# Mutating an antibody Fv against a mycobacterial YtkA-like protein

The starting design was an antibody Fv that sat across the loops and strands of a YtkA-like domain-containing protein from Mycobacterium.

Target sequence: MLTGAFLAEAAATVDNKLNVQGGVLSKFTVGPDRVARVVLVVLTLPDGEDSELRVDVEMKPPTLDASQHTSFDAPRVSVGEFPGFAFFPLETRLPFDGRWVIEVSCGDSLISLPLVIDEWSPQSLGI

Starting design: VH: EVQLVESGGGLVQPGGSLRLSCAASGFTFIDSTIHWVRQAPGKGLEWVARIAPYDGGTNYADSVKGRFTISADTSKNTAYLQMNSLRAEDTAVYYCAREDGKKPFSGLDYWGQGTLVTVSS VL: DIQMTQSPSSLSASVGDRVTITCRASQDISKVLAWYQQKPGKAPKLLIYSADKLQSGVPSRFSGSGSGTDFTLTISSLQPEDFATYYCQQDLSVTFTFGQGTKVEIK

The two are predicted to dock like this:
Amino acid sequence: MLTGAFLAEAAATVDNKLNVQGGVLSKFTVGPDRVARVVLVVLTLPDGEDSELRVDVEMKPPTLDASQHTSFDAPRVSVGEFPGFAFFPLETRLPFDGRWVIEVSCGDSLISLPLVIDEWSPQSLGI
Amino acid sequence: EVQLVESGGGLVQPGGSLRLSCAASGFTFIDSTIHWVRQAPGKGLEWVARIAPYDGGTNYADSVKGRFTISADTSKNTAYLQMNSLRAEDTAVYYCAREDGKKPFSGLDYWGQGTLVTVSS
Amino acid sequence: DIQMTQSPSSLSASVGDRVTITCRASQDISKVLAWYQQKPGKAPKLLIYSADKLQSGVPSRFSGSGSGTDFTLTISSLQPEDFATYYCQQDLSVTFTFGQGTKVEIK
Repeated sequence: MLTGAFLAEAAATVDNKLNVQGGVLSKFTVGPDRVARVVLVVLTLPDGEDSELRVDVEMKPPTLDASQHTSFDAPRVSVGEFPGFAFFPLETRLPFDGRWVIEVSCGDSLISLPLVIDEWSPQSLGI
Repeated sequence: EVQLVESGGGLVQPGGSLRLSCAASGFTFIDSTIHWVRQAPGKGLEWVARIAPYDGGTNYADSVKGRFTISADTSKNTAYLQMNSLRAEDTAVYYCAREDGKKPFSGLDYWGQGTLVTVSS
Repeated sequence: DIQMTQSPSSLSASVGDRVTITCRASQDISKVLAWYQQKPGKAPKLLIYSADKLQSGVPSRFSGSGSGTDFTLTISSLQPEDFATYYCQQDLSVTFTFGQGTKVEIK
């Protein structure tokens, strides 16, 4: 069960606690390869005997084009008996600038996050 | 004219290391993405790794993750593939190829002629 | 990873024949697919990008079509220089993948 989700620049576990850098993130400028590199942080609660989480991510473009999909498996230790967390590097190539919607789901839980993508500027051209 | 020239291939024993170079010319290196693609004898193409010199971003095929490292030196317009813990199945011709950053999602438009890596006892 | 499956693995055809090669992706890749030609002992050459766009310098007898998961490369009138192996490749993901190849032999 997801109780929260957000994007960040970086995340780490320090003394069994979540440490976050550059959160909450909602904008990213892609380079020439059009890769967005963000960290998806999810907050979890156990929901019975199933202690493994499958986190599904749907990247909905600002256009009518098809969504992109990816999935992550969270380790069993991330969902213990108490509120837990997991984080995943989310690296994806995004063909369109504008407001993307990142739908994060696990079981019946669904959380939507905005991500605004804009284009890189070529180095030194036009100066 | 766009050119990519691979070098550094050779014969190496299993468990050994080798560094390949991809010297680029005729285009703005930082605006492109450089890929390594390999082909085992008599087999198909296998993508290996990429680097975007703009921000140093990299990705690897699962078959080489943890053993190979791609890097770039923008002052020399050169990409490198450091190959460690080499295995017999790494035997292949290694190509470098360009992805044009001004035309994203337009495939790999220029390729080098390849350099042979043989991993054998 | 996105798996790419080509069909057929090989074919034989005569000069002047219309040749069709298919490629199937394991998931929707929109139109983000390229086709390459490789002759023995040579590097691959880009033919088609974005499923249906002809690369500069490629003869107009080559064409591509498809979207989503099913894609086709067509050679409208096979020439002797078209003897080669053809590969499809998705370039949507941060990890690129190739089909296994289709060898075209001239009778």

All structures and effects on binding here came from modeling, and none was checked by experiment. Antibody residues carry H: or L: for the heavy or light chain and are numbered sequentially along each, while target residues have no prefix.

The heavy chain's CDR-H1 and CDR-H2 met the target's Pro32, Asp33 and Trp120. CDR-H3 and CDR-L3 converged on Arg93, in a strand beside the loop bearing Pro95. Each design was compared with the best so far, the incumbent.

## H:D31K

H:Asp31, in CDR-H1, rested against Trp120. Replacing it with lysine left predicted binding about the same, and the incumbent stayed. Lysine kept the contact, suggesting that charge mattered little here.

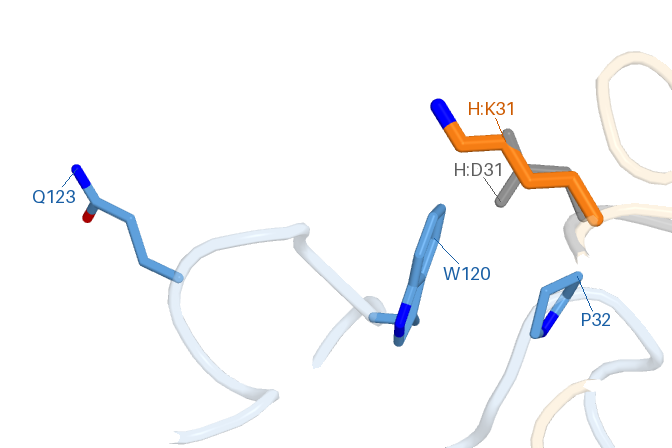
H:D31K is shown near Pro32, Trp120 and Gln123, with the old side chain gray, the new one orange and target residues blue, as in the other close-ups. Each close-up shows one of several predicted models, with close polar atoms joined by dashes; the text goes by what most predictions agree on, which may be fewer bonds.

## H:Y54I and H:G57K

In CDR-H2, H:Tyr54 covered Gly31, Pro32 and Trp120, while H:Gly57 grazed Arg37. With isoleucine and lysine in their places, the design was expected to be a weaker binder and was dropped.

Isoleucine no longer reached Gly31, lysine lay against Arg37, and H:Ala52 lost touch with Asp33. Removing a broad ring or bringing positive charges together could each have hurt.

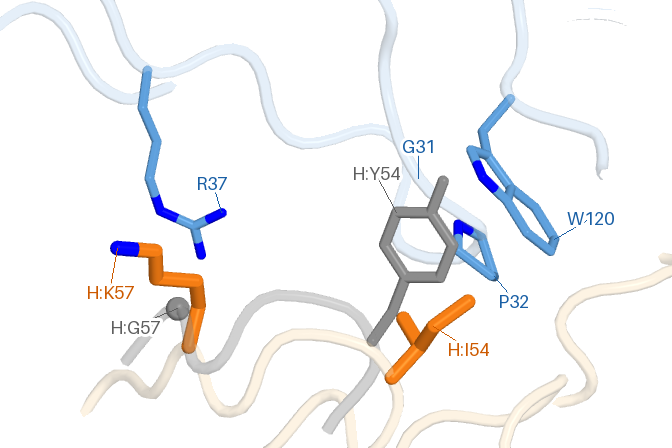
H:Y54I and H:G57K appear with Gly31, Pro32, Arg37 and Trp120.

## H:G101S

H:Gly101, in CDR-H3, only brushed Pro32 and Trp120. The serine version was inferior by the score and was set aside.

Serine pressed against Pro32, and L:Ser30 gained a hydrogen bond to Asp65, so the contacts did not explain the decline. Perhaps the loop needed glycine's backbone freedom.

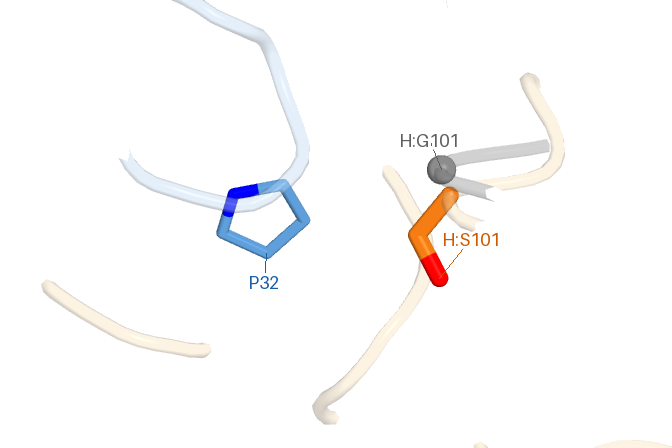
H:G101S is drawn beside Pro32.

## H:R50Y

H:Arg50, in CDR-H2, formed a salt bridge with Asp33 but also lay near the like-charged Arg37. Tyrosine here was expected to make a weaker binder, so arginine remained.

Tyrosine hydrogen-bonded to Asp33. Elsewhere, contacts formed with Pro32, Trp120 and Ser121, while H:Asn59 lost its hydrogen bond to Glu91 and H:Phe105 left Arg34. That rearrangement may have cost as much as the missing charge.

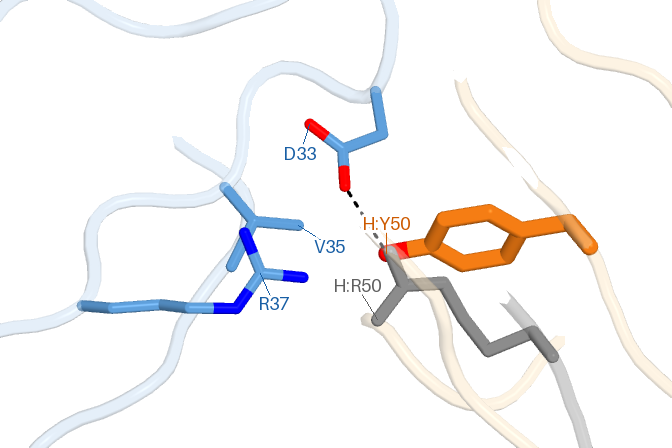
H:R50Y is shown among Asp33, Val35 and Arg37.

## L:S93Q

L:Ser93, in CDR-L3, made only glancing contact with the target's Arg93. Glutamine scored about level and was not adopted. Its longer side chain engaged Arg93 no more closely.

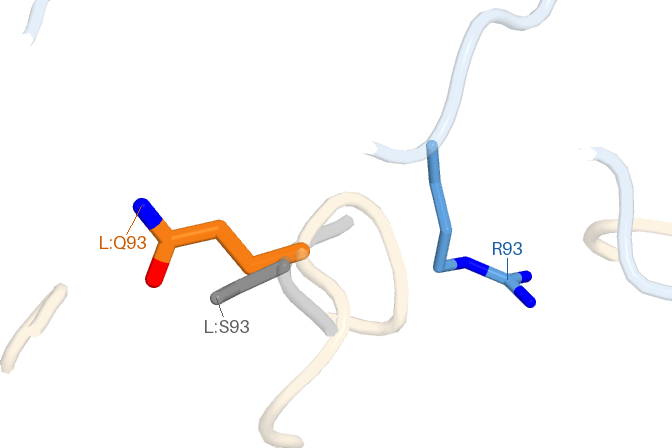
L:S93Q appears next to the target's Arg93.

## H:A52S

H:Ala52, in CDR-H2, sat against Asp33. With serine there, the design was expected to be a stronger binder and became the incumbent.

Serine kept the same contact. A small hydroxyl group plausibly suited the neighboring carboxylate better than a bare methyl did, although no new hydrogen bond was seen.

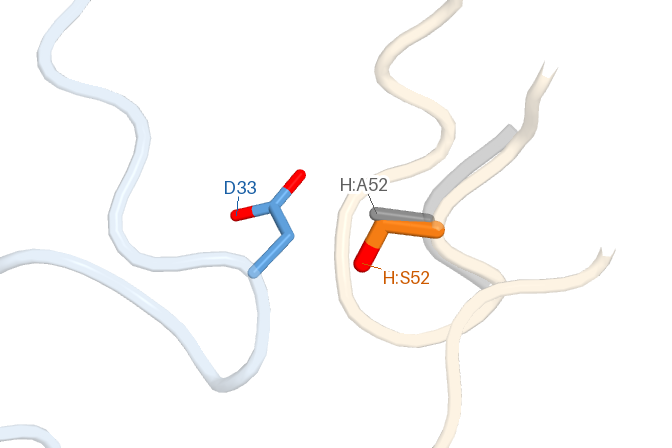
H:A52S is drawn with Asp33.

## H:F105Y and L:Q27R

H:Phe105, in CDR-H3, nestled among Arg34, Arg93, Leu94 and Pro95, while L:Gln27, in CDR-L1, skimmed His69. Changing them to tyrosine and arginine proved inferior by the score, and neither mutation was kept.

Tyrosine retained Arg93 and Pro95 but lost Arg34 and Leu94, and arginine remained peripheral. The added hydroxyl may have displaced the ring, though the mutations were not tested separately.

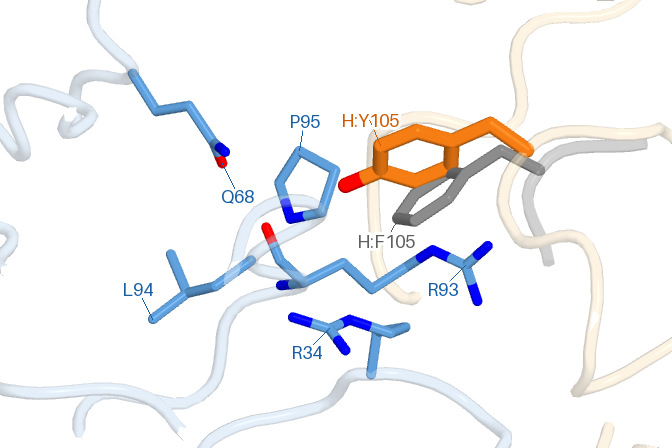
H:F105Y is shown with Arg34, Gln68, Arg93, Leu94 and Pro95.

## L:L92Y

L:Leu92, in CDR-L3, made a backbone hydrogen bond with Arg93. Predicted binding hardly moved with tyrosine, and the incumbent stood. The ring reached Gln68 while the hydrogen bond disappeared, possibly an even trade.

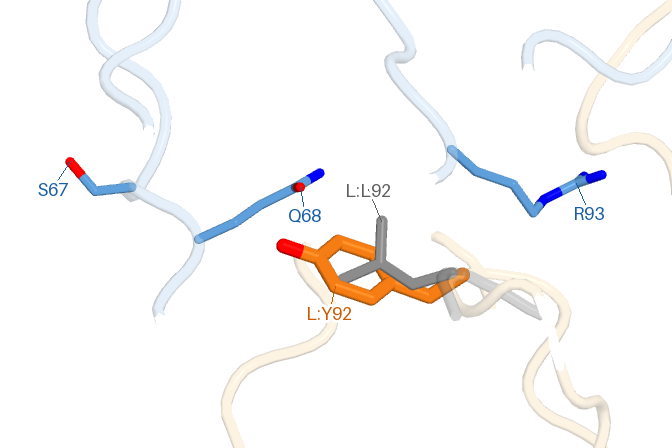
L:L92Y appears near Ser67, Gln68 and Arg93.

## H:F105G

This mutation removed the ring of H:Phe105 from its place among Arg34, Arg93, Leu94 and Pro95. The design was expected to be a far weaker binder and was discarded.

The complex could no longer be modeled with confidence. The ring had probably served as an anchor, burying nonpolar surface against proline, leucine and the arginine stalks. Glycine may also have loosened the loop.

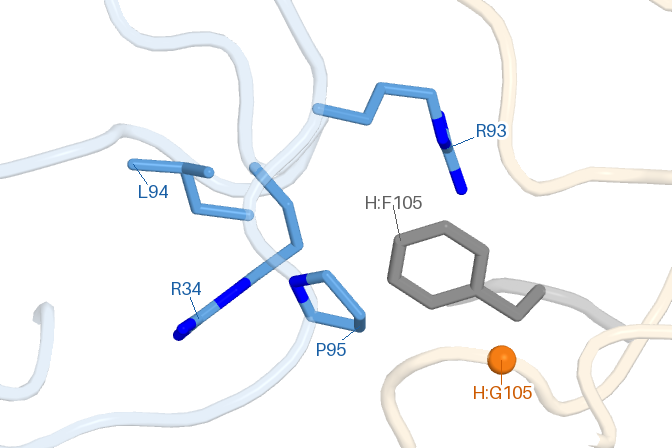
H:F105G is drawn with Arg34, Arg93, Leu94 and Pro95.

## L:S30L

L:Ser30, in CDR-L1, lay just within reach of Asp65. Leucine was neither superior nor inferior by the score, so serine stayed. The new side chain leaned on Ala66, perhaps too small a surface to matter.

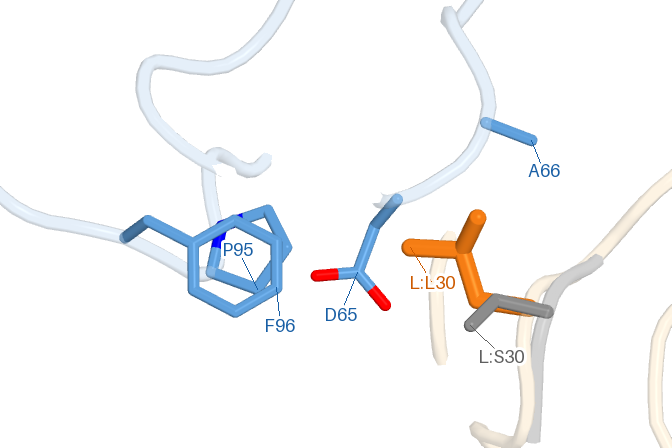
L:S30L is shown with Asp65, Ala66, Pro95 and Phe96.

## H:E99N and L:V94L

H:Glu99, in CDR-H3, formed a salt bridge with Arg93, and L:Val94, in CDR-L3, lay across Val35, Glu91, Thr92 and Arg93. With asparagine and leucine substituted, the design was expected to bind about as well and was not carried forward.

Asparagine only grazed Arg93, and leucine lost that contact. H:Arg50 also parted from Asp33, while CDR-H1 traded Trp120 for Gln123 and Ser124. Either these salt bridges contributed little, or the new contacts compensated.

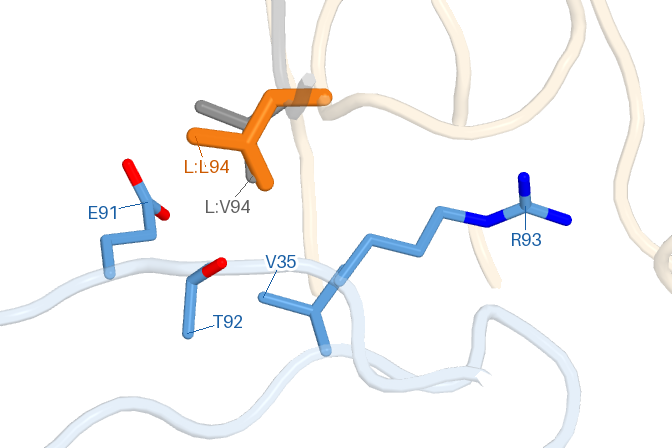
L:V94L appears against Val35, Glu91, Thr92 and Arg93.

## L:V32F

L:Val32, in CDR-L1, had no consistent contact with the target. Phenylalanine was superior by the score, and this design took over as the incumbent.

The ring reached Pro95, and H:Ile30 picked up Gln123. Aromatic faces stack well against proline, so the larger side chain probably filled a gap that valine could not span.

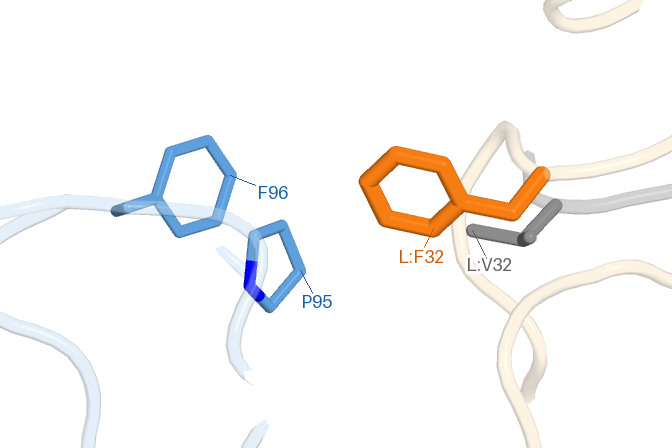
L:V32F is drawn beside Pro95 and Phe96.

## L:F32L and L:V94Y

L:Phe32 now rested on Pro95, and L:Val94 on Val35, Thr92 and Arg93. Switching them to leucine and tyrosine gave a design expected to be a much weaker binder, and the incumbent held.

Leucine still touched Pro95 and tyrosine added Glu91, but L:Ser93 lost a backbone hydrogen bond to Arg93 and H:Ile30 left Gln123. Lost aromatic stacking, crowding against the strand, or both could have been responsible.

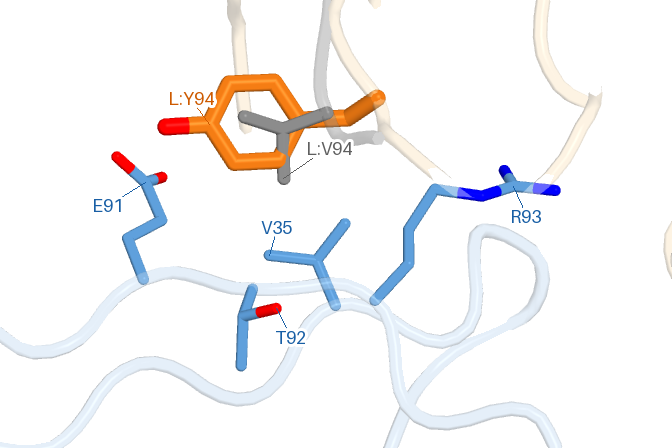
L:V94Y is shown against Val35, Glu91, Thr92 and Arg93.

## L:L92Q

L:Leu92, with its backbone hydrogen bond to Arg93, was changed to glutamine. The score was essentially unchanged, and leucine was retained.

Glutamine merely skirted Gln68 and Arg93, and CDR-H1 lost contacts with Pro122 and Gln123. As with tyrosine, the position seemed tolerant.

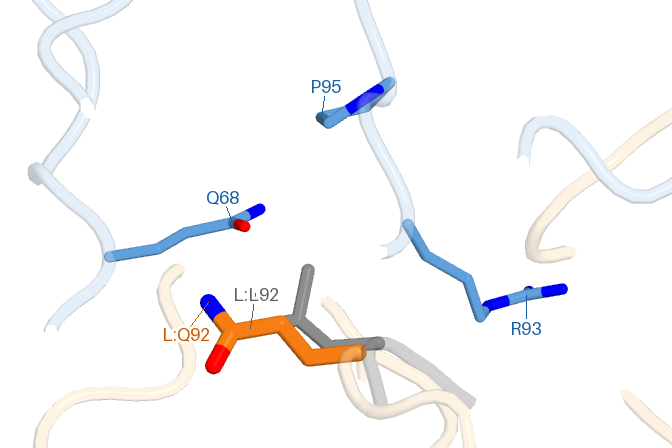
L:L92Q appears with Gln68, Arg93 and Pro95.

## H:S32N

H:Ser32, in CDR-H1, lightly touched Pro32. Asparagine made no real difference to predicted binding and was not kept. It too stayed at the fringe of the interface.

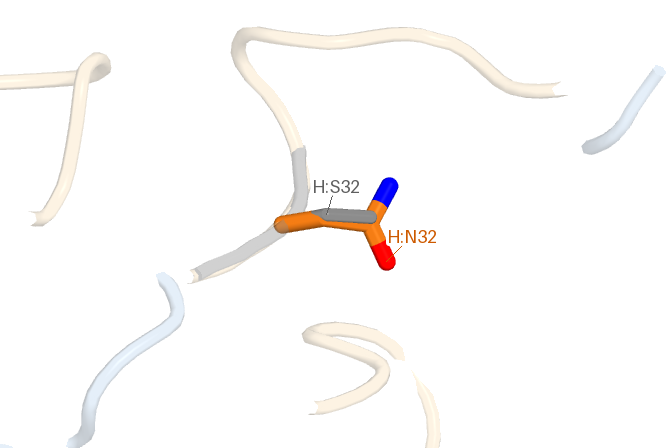
H:S32N is shown with no target residue close enough to draw.

## H:D31Y and H:E99L

In the incumbent, H:Asp31 contacted Trp120, Pro122 and Gln123, hydrogen-bonding to the Gln123 backbone, and H:Glu99 paired with Arg93. Tyrosine and leucine at these positions made a design expected to be a stronger binder, and both were carried forward.

Tyrosine lay against Trp120 and Pro122 and preserved the hydrogen bond, whereas leucine only brushed Arg93. H:Thr33 gained Pro32 and H:Lys102 gained Trp120, while H:Arg50 lost its salt bridge to Asp33 and sat near Arg93. Better packing around the tryptophan may have outweighed the lost charge pairs, but neither mutation could be credited alone.

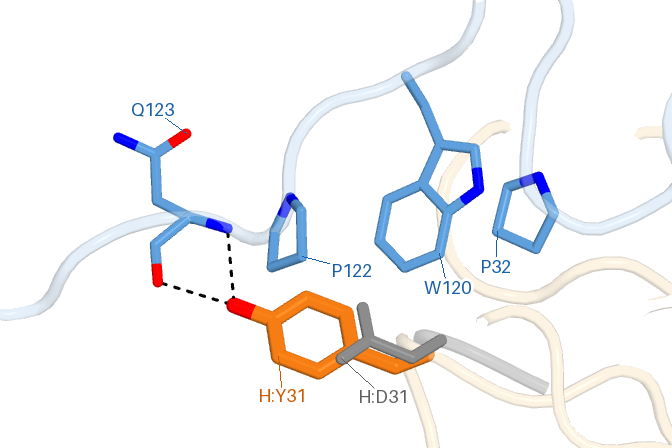
H:D31Y is drawn with Pro32, Trp120, Pro122 and Gln123.

## The resulting antibody

The best design combined H:D31Y, H:A52S, H:E99L and L:V32F. It was far superior to the start by the score, and its interface was predicted with confidence.

Final design: VH: EVQLVESGGGLVQPGGSLRLSCAASGFTFIYSTIHWVRQAPGKGLEWVARISPYDGGTNYADSVKGRFTISADTSKNTAYLQMNSLRAEDTAVYYCARLDGKKPFSGLDYWGQGTLVTVSS VL: DIQMTQSPSSLSASVGDRVTITCRASQDISKFLAWYQQKPGKAPKLLIYSADKLQSGVPSRFSGSGSGTDFTLTISSLQPEDFATYYCQQDLSVTFTFGQGTKVEIK

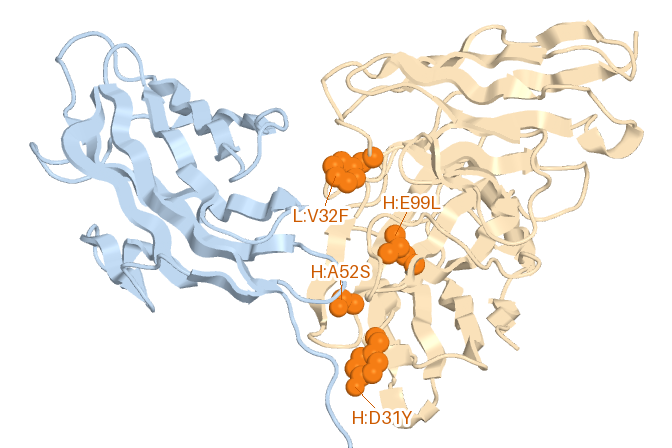
The whole final complex is shown with the target pale blue, the binder pale orange and the side chains that differ from the start as orange spheres.

## What this target wants from a binder

The predictions favored aromatic rings against the target's proline-bearing loops. H:Phe105 appeared to anchor the interface at Arg34, Arg93 and Pro95, with L:Phe32 covering Pro95 and Phe96. On the other side, H:Tyr54 and H:Tyr31 met Trp120 and the nearby Pro32 and Pro122, although both were judged only in paired mutations.

Small residues were preferred at H:52, where serine faced Asp33, and at H:101, where glycine's backbone ended up hydrogen-bonded to Trp120. Arg93 was held by backbone hydrogen bonds and by L:Val94 and L:Phe96, and the best design did without the original salt bridges. The substitutions tried at L:30, L:92, L:93 and H:32 mattered little.

Above all, the predictions argued against removing the ring at H:105. They also disfavored tyrosine at H:50, serine at H:101 and, as pairs, H:Y54I with H:G57K, H:F105Y with L:Q27R, and especially L:F32L with L:V94Y.